Mutating a nanobody against barrier-to-autointegration factor

The target is barrier-to-autointegration factor from Endopterygota: MSSTSKKHRNFIAEPIRGKRVTELPGIGETLGERLSGRGYNTADKVLGQYLVMDRDRRSFERFLRKNCNANSKQVSDCYNGLDTWSKEFL

The starting nanobody is: EVQLVESGGGLVQPGGSLTLSCAASGFTVSDYRTAWYRQAPGKKRELVAYINSDGFTGYMKSVKGRFTISRDNAKNSVYLQMNSLRAEDTAVYYCAAIDLDYNPVYWGQGTLVTVSS

The predicted pose of the binder on its target:
């Protein structure tokens, strides 16, 4: 079972309000601390970036690498979580 | 009665500037995320910029560095300063109050911005 299966299912099942950035798939404590240091301390702030980037995967990958040094699996997991969440709730 | 009223749209030359205003009544604007959307003829409505209740902002790629969203809580208003305007910025601009899950709650009527020689 991949690291995304349970965390991903939990994330996409609920509203995003009130969630810390570390509740995003692929974003653990280390990446979450780095994102928070750049002002992205809640999941909705990262969702906001995904949305203003017109849901573009490559732009979002660059954003995550720049702001928290995420690896390719972590970025993919986070993107897929946000993309699935947005399709379910938006 | 709850309202959002946009103003400040108009005709401007490329490279020019405009300030759009969004005055809220019937609710406290800082309790919501406020966003500017725009819709050009024949295109879908797109998210341009937002300001969260705590003041955090985000911008679409094509306007970052040219547009600035801000909020004045005393006037219960949100603004969009648009600089270095381009023909592709031509659209009807809408102010919206959005909940913390990015669902629109209230919309303004829209204000037309035309960037043309």

Every structure and every verdict on binding below comes from computation, and none from experiment.

Mutant 1. D101S, in the binder's CDR3, ranks worse than the starting design. The original aspartate lies against target P15, I16, R17 and W85, hydrogen-bonds to the backbone of I16 and R17, and forms a salt bridge with R17. The mutant cannot be placed reliably on the target, so its contacts are unknown. Serine is shorter and uncharged, and plausibly a poorer partner for the positive arginine.

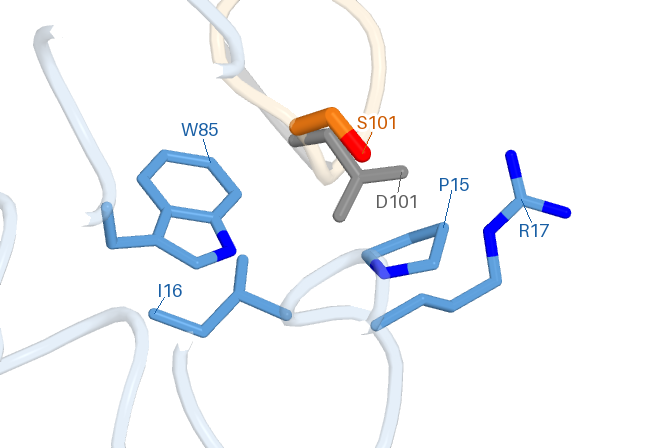
Binder mutation D101S, with the old side chain in gray, the new one in orange and target P15, I16, R17 and W85 in blue. These views use one predicted model apiece and draw its polar contacts as dashes; the text counts only contacts that most of the models share.

Mutant 2. D101M, at the same CDR3 position, is predicted to be severely damaging relative to the starting design. No trustworthy bound arrangement emerges. Methionine offers a flexible, hydrophobic chain in place of the aspartate's charge and hydrogen bonds, which suggests that nonpolar bulk is no substitute for an acid near target R17.

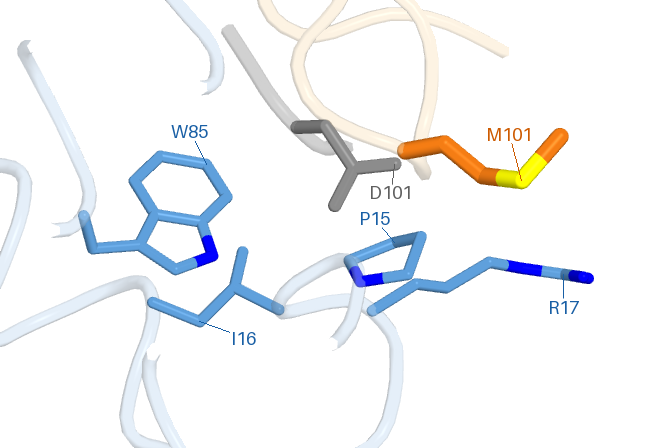
Binder mutation D101M beside target P15, I16, R17 and W85.

Mutant 3. Y102R, one step along CDR3, ranks far worse than the starting design. The tyrosine rests on target L47, G48 and L51 and hydrogen-bonds to the backbone of target D44. The mutant's placement is uncertain, but a charged arginine probably suits this nonpolar stretch of helix less well than an aromatic ring does.

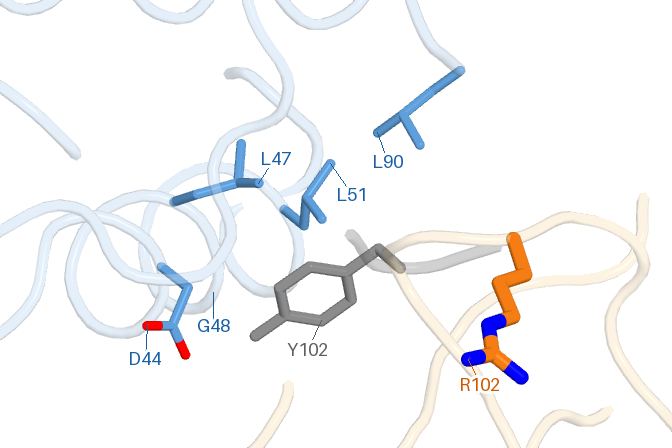
Binder mutation Y102R, laid onto the earlier design's pose, with target D44, L47, G48, L51 and L90.

Mutant 4. D101Q is predicted to diminish binding, so the starting design remains the best so far. Glutamine can form hydrogen bonds, but it has no charge to pair with target R17, and the model does not settle on a dependable complex. With three neutral replacements now ranking below aspartate, the negative charge is a likely missing ingredient.

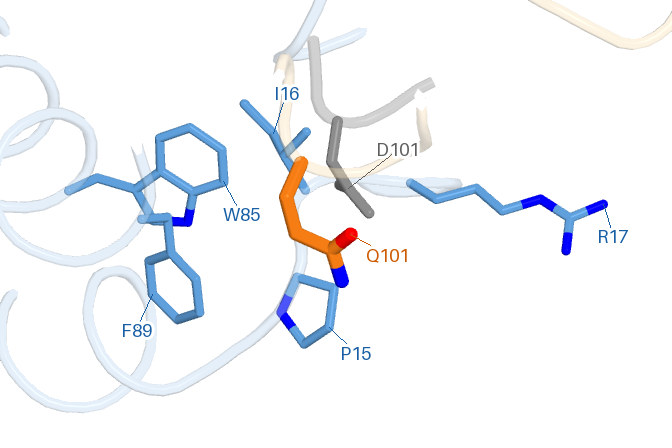
Binder mutation D101Q near target P15, I16, R17, W85 and F89.

Mutant 5. With R33F, in CDR1, the modelled interface improves greatly, and this becomes the best design so far. The arginine's salt bridge with target D44 gives way to a phenyl ring lying on target G48. Glycine has no side chain, so it probably leaves a flat patch of helix that a ring can cover. Elsewhere, hydrogen bonds appear between the binder's D31 backbone and target R17, binder Y50 and the target's K45 backbone, and binder N52 and target D44. Binder K61 no longer sits near the like-charged target R62, while binder D101 loses its hydrogen bonds to the target backbone. The benefit may therefore reflect a wider resettling as well as the ring itself.

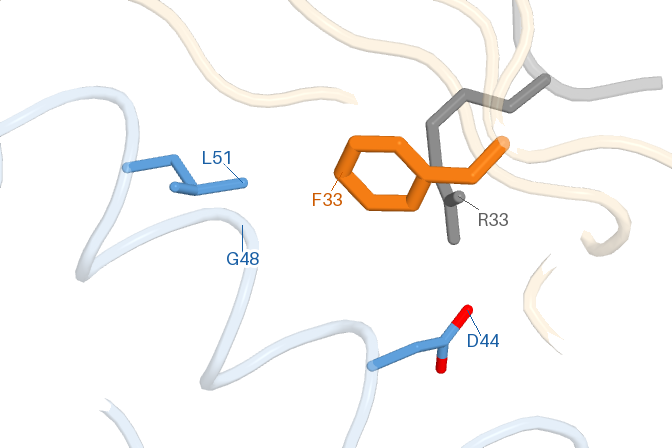
Binder mutation R33F with target D44, G48 and L51.

Mutant 6. N103Y, made in CDR3 of the R33F design, is predicted to be tolerated, with no clear gain, and is not kept. The asparagine lies against target F89, whereas the larger tyrosine only grazes it. Binder V105 gains contact with target L90, but packing is lost between binder D54 and target K45 and between binder F56 and target G39. These shifts may offset one another, or may each matter little.

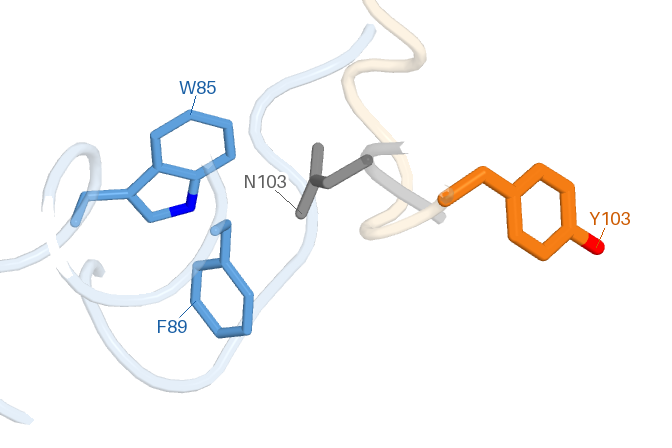
Binder mutation N103Y beside target W85 and F89.

Mutant 7. D54R, in the binder's CDR2, makes the modelled interface deteriorate sharply compared with the R33F design. The aspartate lies along target K45 and forms a salt bridge with it, while the arginine finds no lasting contact. Reversing the charge removes an attraction and probably introduces repulsion from the lysine.

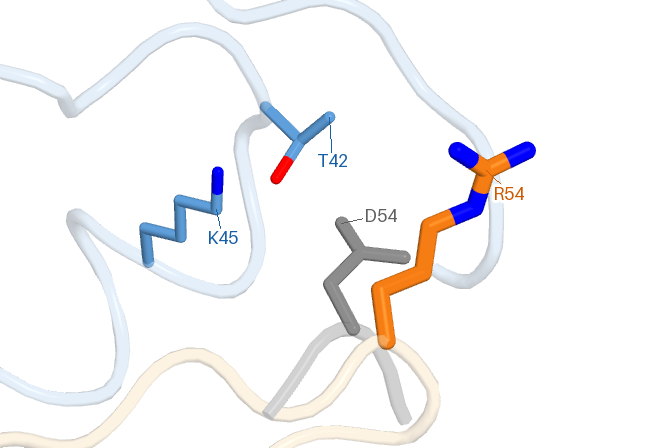
Binder mutation D54R with target T42 and K45.

Mutant 8. F56Y, also in CDR2, ranks far worse than the R33F design. Phenylalanine nestles against target G39, Y40 and K45. Tyrosine keeps the last two, and binder V105 gains contact with target L90. The contacts do not explain so large a drop, since mutant 6 also loses G39 without an overall cost. One possibility is that the site accommodates the added polar hydroxyl poorly.

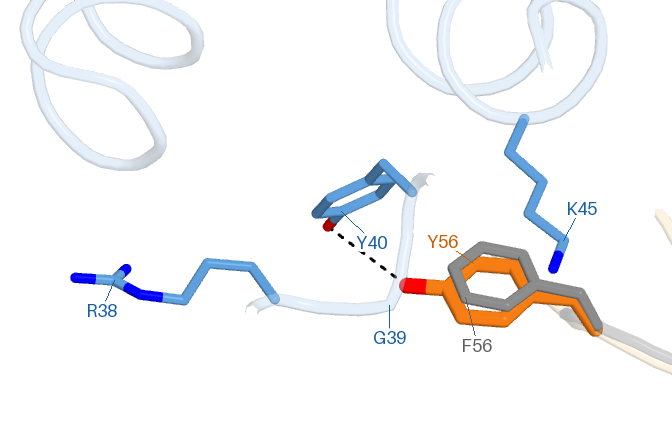
Binder mutation F56Y near target R38, G39, Y40 and K45.

Mutant 9. F56L is predicted to diminish binding greatly, leaving R33F as the only mutation carried forward. Leucine preserves the hydrophobic character of the position, but the mutant has no reliable docking geometry. Taken with the tyrosine result, this suggests that the surface around target Y40 and K45 favors the particular size and flat shape of an unsubstituted phenyl ring.

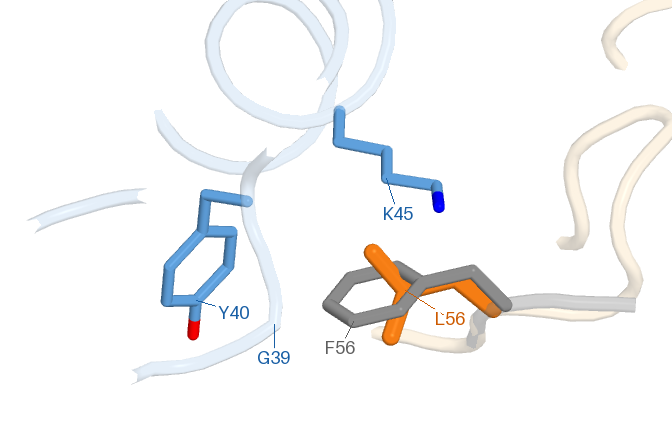
Binder mutation F56L with target G39, Y40 and K45.

Mutant 10. D101E, in CDR3, is predicted to be advantageous and joins R33F in the best design so far. In the R33F background, the aspartate contacts target R17 and forms a salt bridge with it. Glutamate, longer by one methylene, lies against both target P15 and R17, although the salt bridge is no longer seen. The likely advantage is extra reach with a negative charge still near the arginine. Glutamine has similar length and ranks worse in mutant 4, but that comparison is imperfect because it precedes R33F.

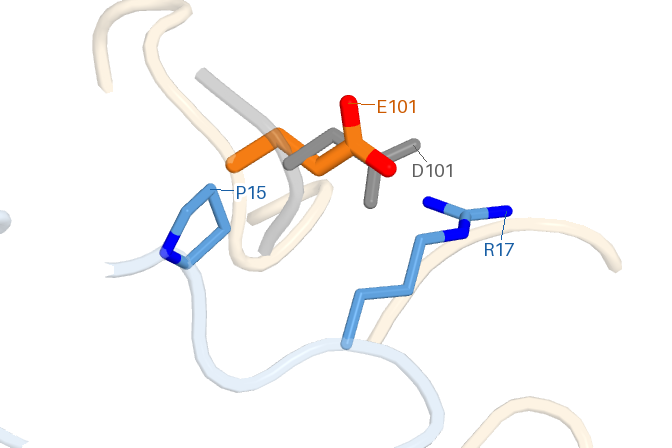
Binder mutation D101E beside target P15 and R17.

Mutant 11. T34N, in CDR1, ranks about level with the best design so far and is not adopted. Neither threonine nor asparagine makes a persistent contact with the target. Although the position is next to binder F33, neighboring side chains often point in different directions, which may be why this change matters so little.

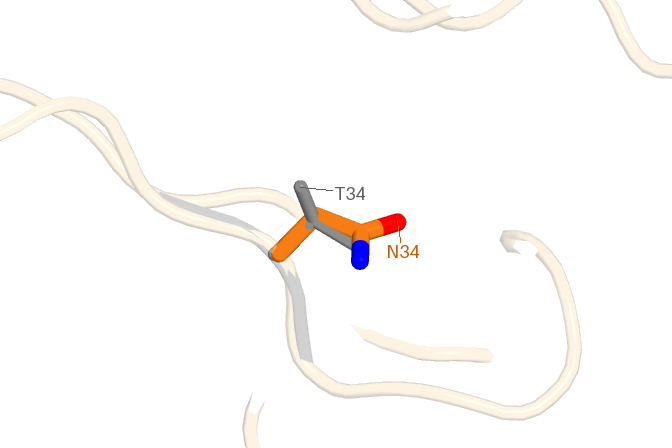
Binder mutation T34N, with no target residue close enough to be drawn.

Mutant 12. F56Y, this time in the design carrying R33F and D101E, is predicted to be strongly damaging. The tyrosine again keeps target Y40 and K45 and loses G39, and here it also hydrogen-bonds to Y40. Over in CDR3, the binder's D99 backbone loses its hydrogen bond to target R17. A new hydrogen bond need not be a net gain, as it may fail to repay the cost of stripping water from a hydroxyl or shifting the fit.

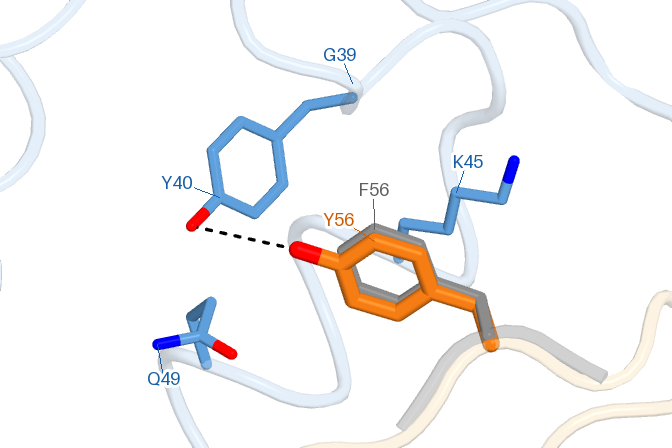
Binder mutation F56Y with target G39, Y40, K45 and Q49.

Mutant 13. N52H, in CDR2, ranks far worse than the best design so far. Like the asparagine, histidine touches and hydrogen-bonds to target D44, and it also reaches target K45, against which binder D54 stops packing. The bulkier ring may crowd this polar corner, though the contacts alone do not account for the size of the penalty.

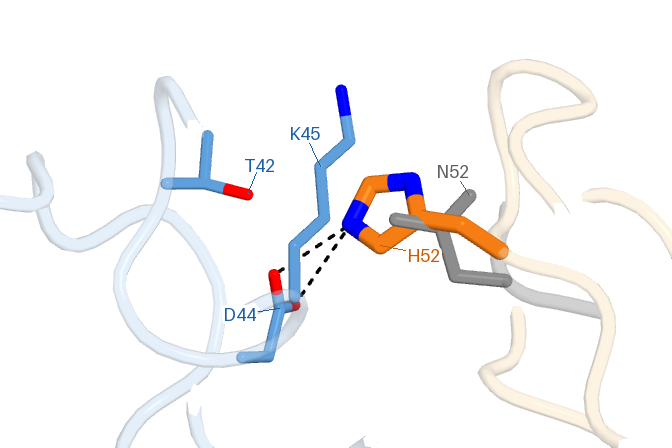
Binder mutation N52H near target T42, D44 and K45.

Mutant 14. V105P, late in CDR3, is predicted to boost binding, and the best design so far now carries it along with R33F and D101E. Valine only brushes target L90, whereas proline sits against it, and binder E101 gains a salt bridge with target R17. Proline's ring is nonpolar and restricts the backbone, so it may both suit the leucine and hold CDR3 in a shape that helps the glutamate.

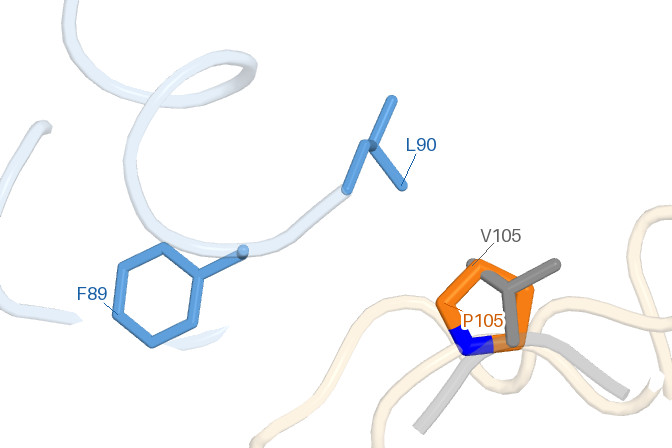
Binder mutation V105P beside target F89 and L90.

Mutant 15. D31Y, in CDR1, leaves the modelled interface about as good as that of the triple mutant and is set aside. Both residues hydrogen-bond to target R17 through their own backbone. That bond does not need a particular side chain, which probably explains why such a large chemical change is tolerated.

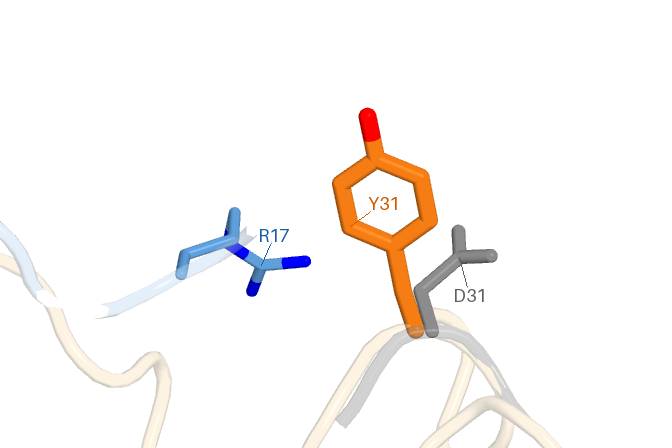
Binder mutation D31Y with target R17.

Mutant 16. Y59F, in CDR2, is predicted to be neutral and is not carried forward. With or without its hydroxyl, the ring makes only glancing contact with target V52. The salt bridge between binder framework residue K44 and target D54 disappears, which suggests that this pair contributes little.

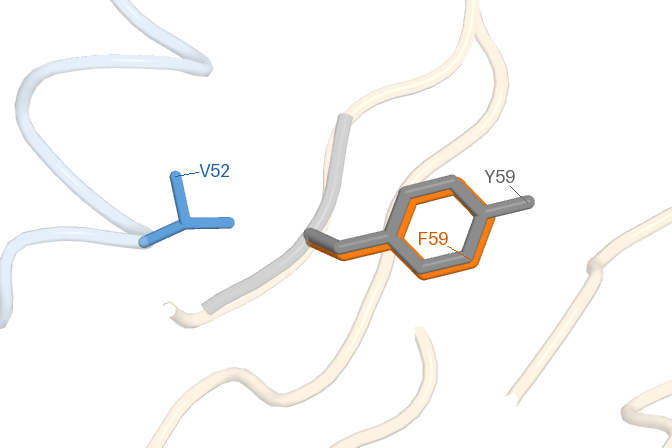
Binder mutation Y59F near target V52.

Mutant 17. N103S, in CDR3, ranks about the same as the best design so far, which stays unchanged. In this background the asparagine only skims target F89, and serine does likewise. Since both a larger and a smaller residue are tolerated here, the position appears to be peripheral.

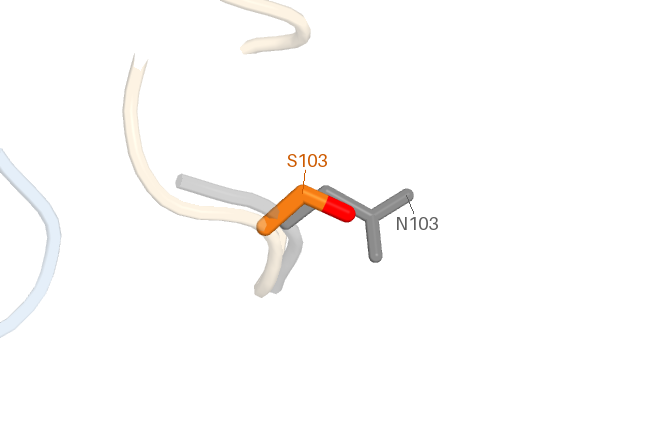
Binder mutation N103S, with no target residue near enough to be shown.

The best design overall carries R33F, D101E and V105P, ranks far better than the start and has a confidently predicted interface. Its sequence is: EVQLVESGGGLVQPGGSLTLSCAASGFTVSDYFTAWYRQAPGKKRELVAYINSDGFTGYMKSVKGRFTISRDNAKNSVYLQMNSLRAEDTAVYYCAAIDLEYNPPYWGQGTLVTVSS

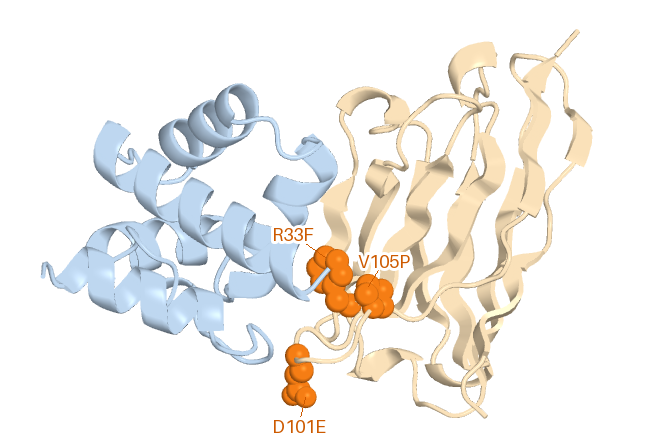
The whole final complex, with the target in pale blue, the binder in pale orange and the side chains changed by R33F, D101E and V105P as orange spheres.

The predictions favor a binder that covers the target's helical surface around G48, L51 and V52 with nonpolar groups. Phenylalanine at binder position 33 gives the largest predicted gain, working alongside binder L47 and Y50. In CDR2, they favor a compact asparagine at 52 for target D44, an aspartate at 54 for target K45, and a phenylalanine at 56 against target Y40 and K45.

In CDR3, the preference is for an acid at 101 near target P15 and R17, with glutamate ahead of aspartate once F33 is present, and for proline at 105 against target L90. Binder L100 pairs its backbone with that of target I16 and R17. Binder Y102, which ends up against target P15 and F89, appears worth keeping, although only arginine is tried in its place.

The changes to avoid, according to the predictions, are neutral residues at binder position 101, arginine at 54 or 102, histidine at 52, and even the conservative tyrosine or leucine at 56. Binder positions 31, 34, 59 and 103 tolerate the mutations tried but show no predicted benefit from them.